Researcher: The target is a pyridoxamine 5-phosphate oxidase-related FMN-binding protein from Desulfovibrionaceae.

Target sequence: MLETIRTLILSNDTCALATASDNQPHCSLMSYLPSADVGELYLLTSRSTKKYRNCLRNPSVSLLIDTRSRNANSAWAVSALTLEGESRQPATNEERERIKQEMVERLPHLARLAGHPDSEVLIVRLRSALLLDGVENSHFEAL

Starting minibinder: MDDDLFDLAYLTEEQRRDFLEAAPAFLALYRRHAQSPNPEVRRQAALMNAMMIAVSEQLRRLQ

In silico complex, binder last:
């Protein structure tokens, strides 16, 4: 099951990110890039967004990765992956720029955002996963 | 720009379209798991459902 979850993370590039502060949730659809060991996810946003401000005050986040098989013609091959984790900002400008460069290399559509003056990387350390399959099965993994 | 819509502007058209096209199938999936005997699965299904609805509404406003 852990290998299946890692494969789903590696084979997708889009997630819904949920953040919250003061009992006020915020959710947005974003591109992501997994770290080489899949222990972290990288996301790119702006320092002026509510999600960024929420992460500064409350690092706990949830991510939804919606997965369909490459043969999505079969509607029965959908699964929903929820990840729980803790967000942080890059510790140094060198870390920030390295991650931005990697993200733009792998996800070229992010080049304009990466160049935005208020852009900022969010780094999410993954703690657990719940996979809901297309029927009624659920699979939990500590990460 | 609306704070909720900022990140959506930096997705591909394919990413946005795929999310909206898949939403009904995933809402059906969440509904099935909302009846799970496991309370943690019910809680997560409710969260996923709320997130899907919120993002779908944001995408429709952008379009």

Modeller: All structures and outcomes here are computed rather than measured, so real binding may differ.

Researcher: Is binding preserved with the binder substitutions Tyr10 to Lys, Asp18 to Ser and Ala22 to Leu?

Modeller: Tyr10 lies against target Arg112 and Leu113, hydrogen-bonding to the arginine; Ala22 touches target Arg68, which Asp18 grazes. Predicted binding is greatly reduced. Lys10 keeps only Leu113, Ser18 is free, and Leu22 still meets Arg68. Placing a positive charge near Arg112 may contribute.

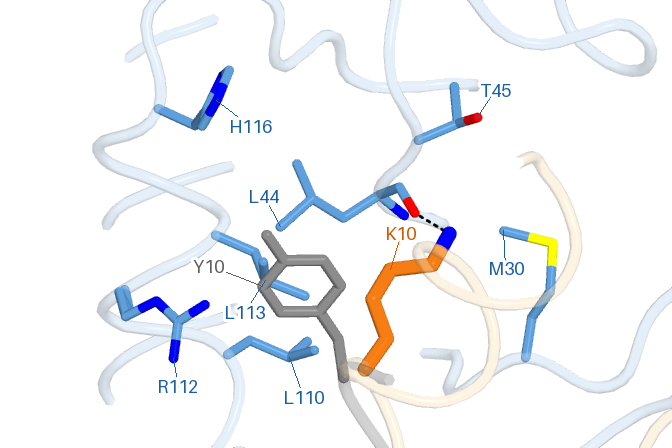
Tyr10 to Lys, with the old side chain gray, the new one orange, and target residues including Arg112 and Leu113 blue. Dashes in these pictures mark polar contacts in a single prediction; the text follows the consensus of the predictions, so the two can differ.

Researcher: Do Thr12 to Asn and Met48 to Phe enhance the starting design's binding?

Modeller: Thr12, in a loop, touches target His109; Met48, in helix 3, rests on target strand residues Leu64, Ala80 and Thr82. Modelled binding falls. Asn12 adds a hydrogen bond to His109, while Phe48 loses Thr82. A rigid ring may fit this surface less well.

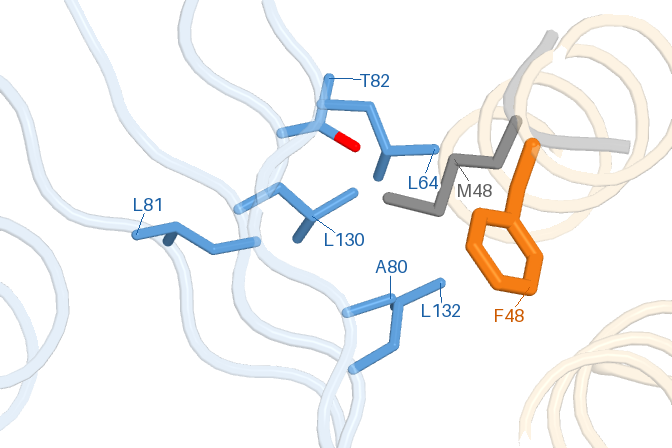
Met48 to Phe beside target Leu64, Ala80 and Thr82.

Researcher: Are Asp4 to Asn, Asp7 to Glu and Met52 to Glu expected to increase affinity?

Modeller: In helix 1, Asp4 hydrogen-bonds to target His26, and Asp7 engages target Met30, Thr45 and Lys51. Met52 has no stable partner. A decrease is expected. Asn4 and Glu7 both disengage, which probably outweighs Glu52's new salt bridge to target Arg68.

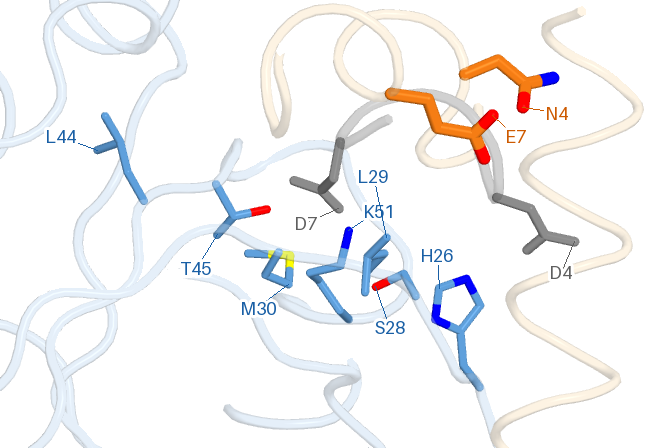
Asp7 to Glu and Asp4 to Asn near target His26, Thr45 and Lys51.

Researcher: How's binding affected by Ala9 to Phe and Phe26 to Met?

Modeller: Ala9 grazes target Arg112; Phe26, in helix 2, covers target Asp66, Arg68 and Val78 through Ala80. Predicted binding hardly changes. Phe9 finds no partner, and Met26 keeps all but Arg68, suggesting the ring is dispensable.

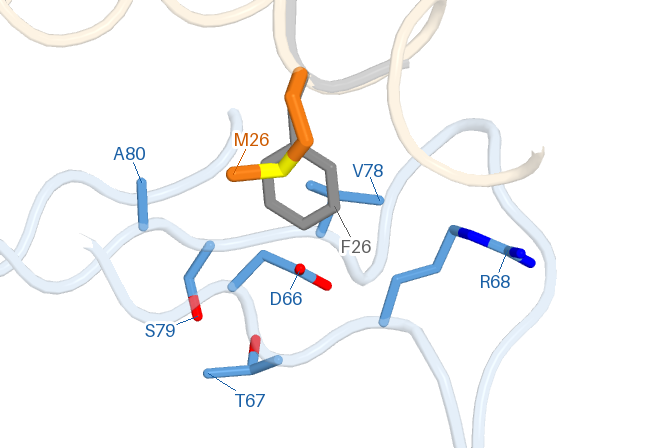
Phe26 to Met beside target Asp66, Arg68 and Val78.

Researcher: Tell me plainly whether Leu8 to Phe with Gln15 to Arg helps or harms.

Modeller: Leu8 touches target Leu29; Gln15, in helix 2, hydrogen-bonds to target Asp13, Thr14, Ser31 and His109. The pair harms predicted binding badly. Phe8 adds target Ser28, while Arg15 trades its network for a salt bridge to Asp13. A long, charged side chain may suit that polar site poorly.

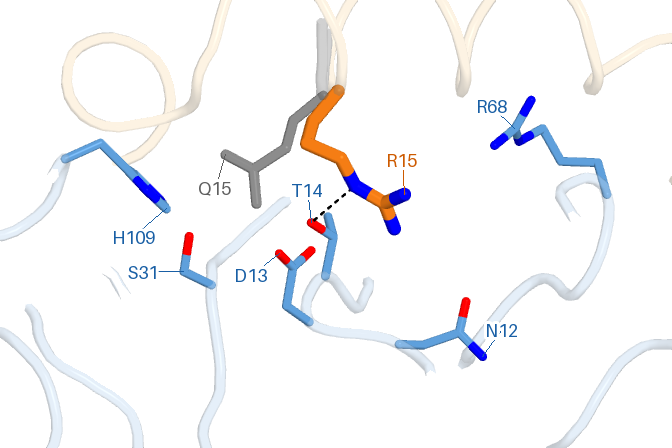
Gln15 to Arg among target Asp13, Thr14, Ser31 and His109.

Researcher: Do Leu8 to Ile, Tyr10 to Lys and Arg32 to Lys improve recognition?

Modeller: On the target, Leu8 meets Leu29, Tyr10 meets Arg112 and Leu113, and Arg32 hydrogen-bonds to the Gly134 and Val135 backbone. Computed recognition worsens sharply. Ile8 disengages, Lys10 only skims the surface, and Lys32 merely touches Val135. Lys10 is again a suspect, though not isolated.

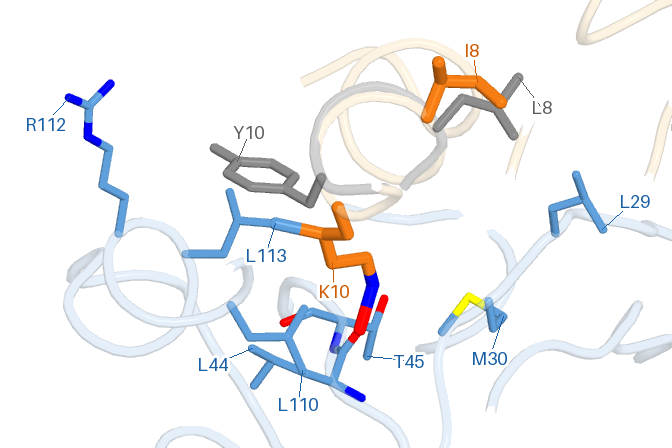
Tyr10 to Lys and Leu8 to Ile near target Leu29, Arg112 and Leu113.

Researcher: Is binding preserved with Met48 to Leu and Val55 to Ala?

Modeller: Met48 spans target Leu64, Ala80 and Thr82; Val55 sits on target Ser28 and Leu29. Predicted binding is reduced. Leu48 reaches only Leu64 and Ala55 loses contact, so helix 3 probably packs less well with shorter side chains.

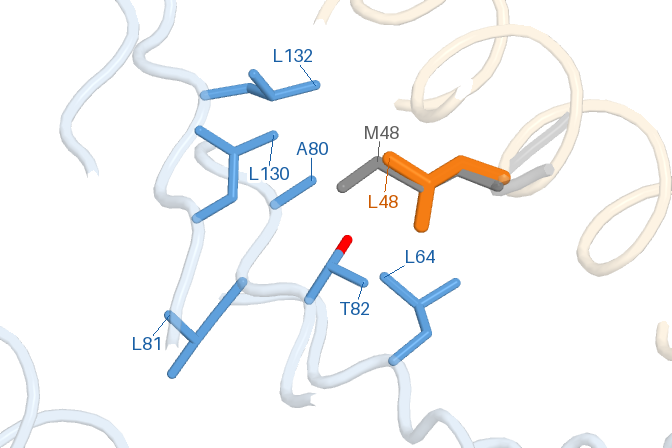
Met48 to Leu beside target Leu64, Ala80 and Thr82.

Researcher: Do Gln44 to Arg and Met52 to Glu enhance binding?

Modeller: In helix 3, Gln44 hydrogen-bonds to target Glu84 and touches target Leu130, while Met52 is unengaged. Modelled binding improves, making this the best design so far. Arg44 keeps Leu130, forms a salt bridge with Glu84, and hydrogen-bonds to the target's Ser128 and Thr82 backbone. Glu52 pairs with target Arg68, though close to the target's negative Asp66. Either new charge pair could contribute.

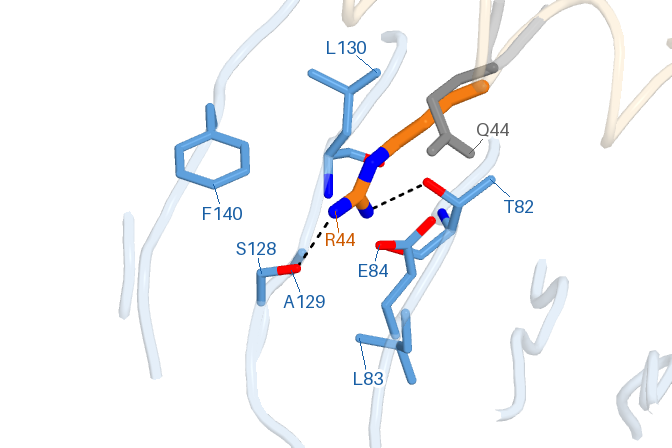
Gln44 to Arg among target Thr82, Glu84, Ser128 and Leu130.

Researcher: Carrying both forward, are Ala22 to Arg and Leu29 to Met expected to increase affinity?

Modeller: Ala22 touches target Arg68, and binder Leu29 touches target Val78 and Leu132. No real change is expected, so neither is kept. Arg22 still meets Arg68, and Met29 adds target Ser79, Ala80 and Gly134. The contacts don't explain why broader packing brings no gain.

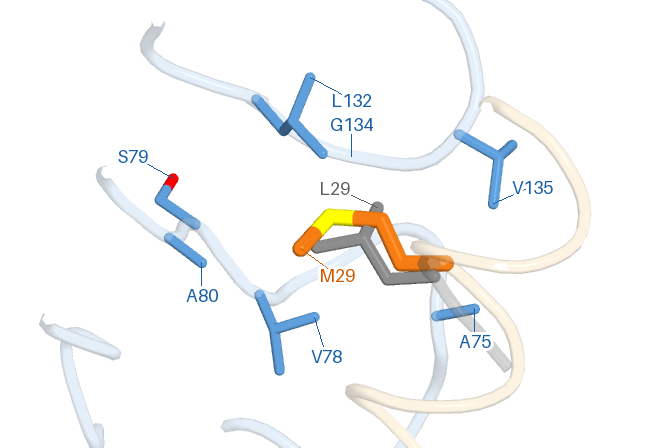
Binder Leu29 to Met beside target Val78, Ala80 and Leu132.

Researcher: How's binding affected by Ala22 to Gly, Glu52 to Ala and Leu59 to Glu?

Modeller: Ala22 and Glu52 both meet target Arg68; Leu59 brushes target Leu29. The predicted effect is negative. Glu59 settles against that leucine, but Gly22 hardly reaches Arg68 and Ala52 only grazes target Leu64. The lost salt bridge, or glycine loosening helix 2, may be responsible.

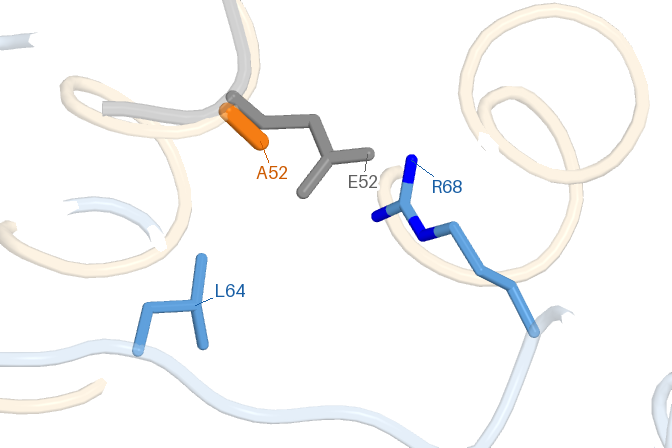
Glu52 to Ala near target Leu64 and Arg68.

Researcher: Plainly, do Gln15 to Thr and Ala25 to Phe help or harm?

Modeller: Gln15 bonds to target Asp13, Thr14, Ser31 and His109; Ala25 skims target Val78. Predicted binding stays about level. Thr15 simply rests on Thr14, and Phe25 reaches target Trp76. Either the hydrogen bonds are dispensable or the new packing compensates.

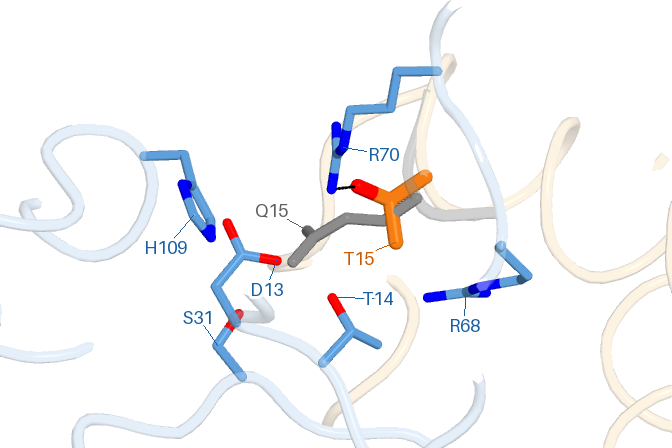
Gln15 to Thr among target Asp13, Thr14 and His109.

Researcher: Do Gln15 to Lys, Ala22 to Tyr and Met48 to Ser improve recognition?

Modeller: Gln15 holds its polar network, Ala22 touches target Arg68, and Met48 covers target Leu64, Ala80, Thr82 and Leu132. Modelled recognition is far worse, and the binder shifts. Lys15 pairs with target Asp13, Tyr22 spreads across target Leu64, Asp66, Arg68 and Ala80, and Ser48 keeps only Thr82. Charge at 15 and lost hydrophobic packing at 48 are both plausible causes.

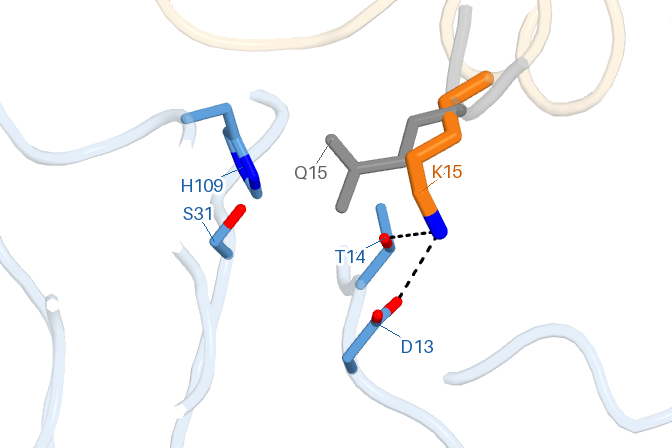
Gln15 to Lys among target Asp13, Thr14, Ser31 and His109.

Researcher: Is binding preserved with Arg32 to Ser and Arg43 to Lys?

Modeller: In this design Arg32 just brushes target Gly134, and Arg43 forms a salt bridge with target Glu84. Predicted binding is essentially preserved. Ser32 touches target Val135 and Lys43 disengages, perhaps harmlessly because binder Arg44 already pairs with Glu84.

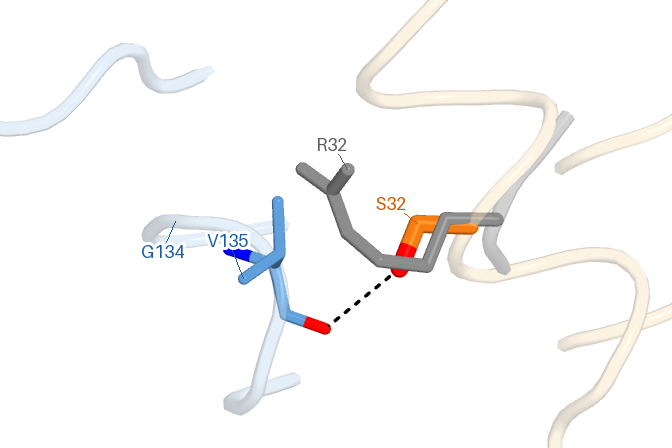
Arg32 to Ser beside target Gly134 and Val135.

Researcher: Do Gln15 to Lys, Met51 to Lys and Gln58 to Phe enhance binding?

Modeller: Gln15 has its network, Met51 nestles among target Ala16, Leu17, Ala18, Cys27, Leu63 and Leu64, and Gln58 hydrogen-bonds to the Cys27 backbone. Computed binding drops steeply. Lys15 and Phe58 lose contact; Lys51 packs less and pairs with target Asp66, close to the target's positive Arg68. Charge in that hydrophobic patch probably adds to the cost of the lost hydrogen bonds.

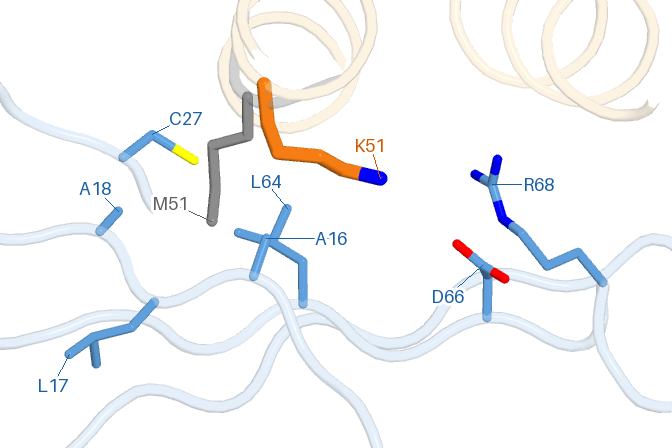
Met51 to Lys among target Ala16, Cys27, Leu64 and Asp66.

Researcher: Are Phe6 to Thr, His33 to Thr and Arg44 to His expected to increase affinity?

Modeller: Phe6 lies on target Ser46, Thr49 and Leu113; His33 meets target Leu132 and Val135 through Asn137; Arg44 grips the site around target Glu84. A large decrease is expected. Thr6 detaches, Thr33 keeps only Leu132, and His44 hydrogen-bonds to Glu84 without the salt bridge. Every helix loses contacts, so the cost may be shared.

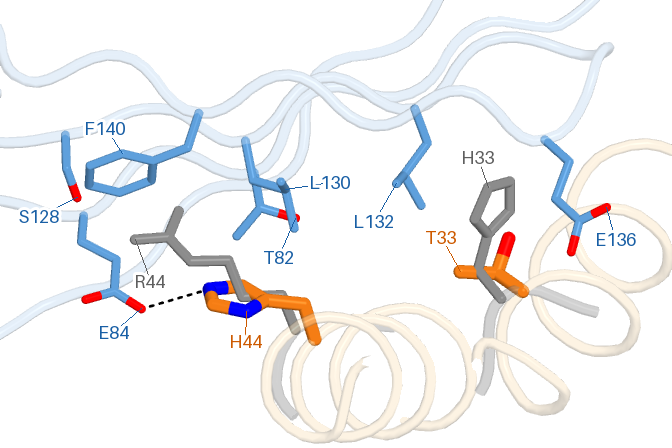
Arg44 to His and His33 to Thr near target Glu84, Leu130 and Leu132.

Researcher: How's binding affected by Ala22 to Arg, Phe26 to Arg and Leu29 to Met?

Modeller: Ala22 touches target Arg68, Phe26 covers target Asp66, Arg68 and Val78 through Ala80, and binder Leu29 meets target Val78 and Leu132. The predicted effect is positive, giving a new best design so far. Both arginines form salt bridges with Asp66, and Met29 packs more widely. The round with only Arg22 and Met29 was neutral, so Arg26 makes the difference in this setting, probably by complementing Asp66.

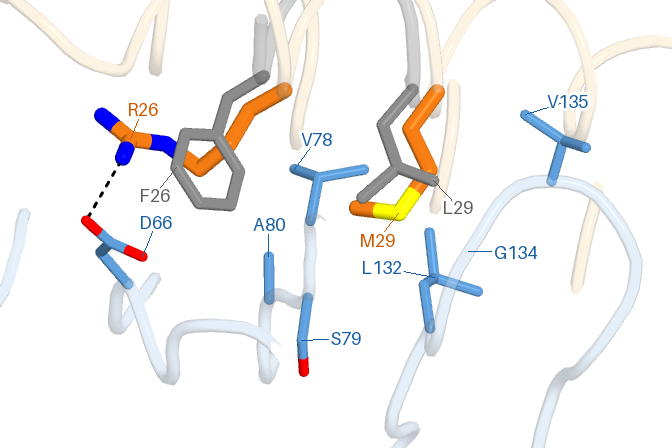
Binder Leu29 to Met and Phe26 to Arg near target Asp66, Val78 and Leu132.

Researcher: With those kept, do Tyr10 to His and Gln58 to Arg help or harm?

Modeller: Tyr10 rests on target Arg112 and Leu113; Gln58 bonds to the target's Cys27 backbone. They harm predicted binding. His10 gains hydrogen bonds to target Ser31, Leu44 and His109, and Arg58 to target His26. However, binder Asp3, Asp4 and Asp7 each lose a polar contact, suggesting helix 1 is reseated less favorably.

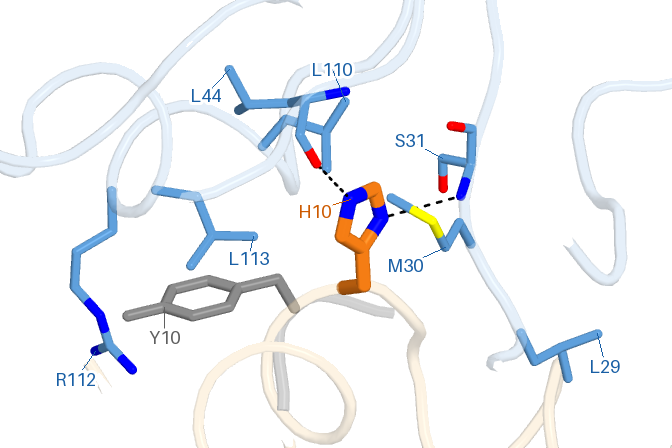
Tyr10 to His among target Ser31, Leu44, Arg112 and Leu113.

Researcher: Do Gln15 to Asn and Arg16 to Lys improve recognition?

Modeller: Gln15 has its network around target Thr14, while Arg16 grazes target Leu29. Modelled recognition is about the same. Asn15 bonds only to Thr14 and Lys16 is free, again suggesting that the full network is unnecessary.

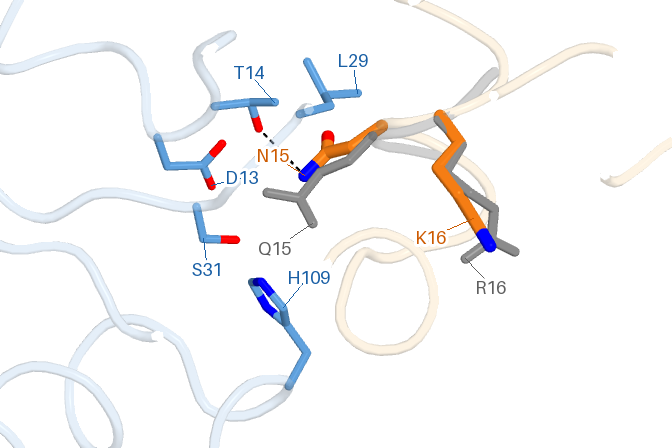
Gln15 to Asn and Arg16 to Lys near target Thr14, Leu29 and His109.

Researcher: Is binding preserved with Asp18 to Gln and Glu52 to Asp?

Modeller: Asp18 has no stable partner, and Glu52 now only skims target Leu64. Predicted binding is essentially preserved. Gln18 stays free and Asp52 touches Leu64, so neither position seems to contribute much here.

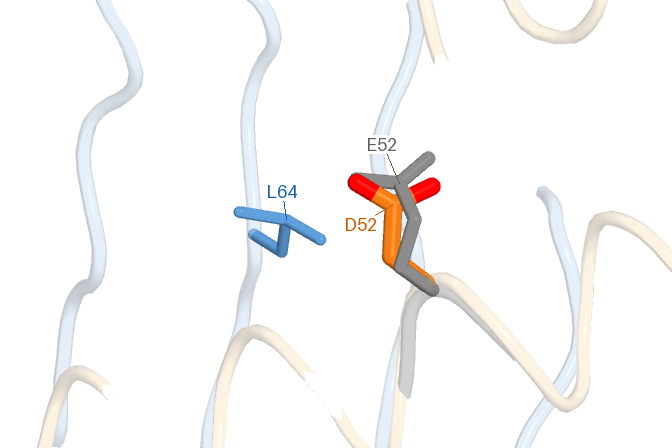
Glu52 to Asp beside target Leu64.

Researcher: Which design is best overall?

Modeller: The one combining Ala22 to Arg, Phe26 to Arg, Leu29 to Met, Gln44 to Arg and Met52 to Glu. It is predicted to bind far better than the start, with a confidently modelled interface.

Final sequence: MDDDLFDLAYLTEEQRRDFLERAPARLAMYRRHAQSPNPEVRRRAALMNAMEIAVSEQLRRLQ

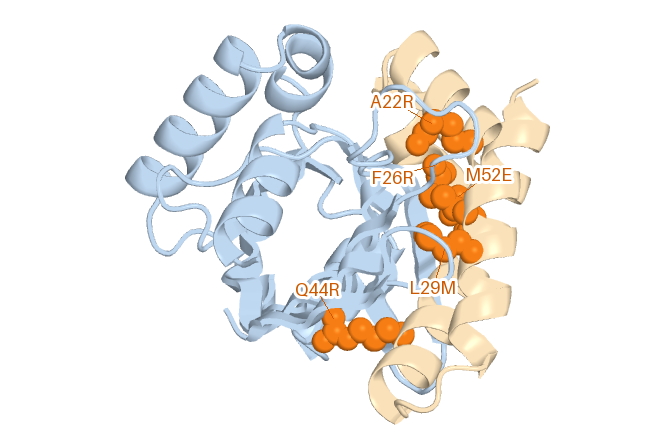
The final complex, with the target pale blue, the binder pale orange, and side chains that differ from the start as orange spheres.

Researcher: What does this target want from a binder?

Modeller: The predictions favor arginines facing the target's acidic residues: binder position 26, alongside 22, at Asp66, and position 44 at Glu84. They favor flexible, hydrophobic methionines at 48 and 51 against the strands around target Leu64, with binder His33, Val55 and Gln58 retained. In helix 1, they favor aromatic Phe6 and Tyr10 near target Leu113, and aspartates at 4 and 7 facing target His26 and Lys51. Position 15 accepts neutral, polar Gln, Asn or Thr.

Because the substitutions come in groups, individual blame is uncertain, but the predictions argue against Lys or Arg at 15, Lys or His at 10, Lys at 51, and Phe, Leu or Ser at 48.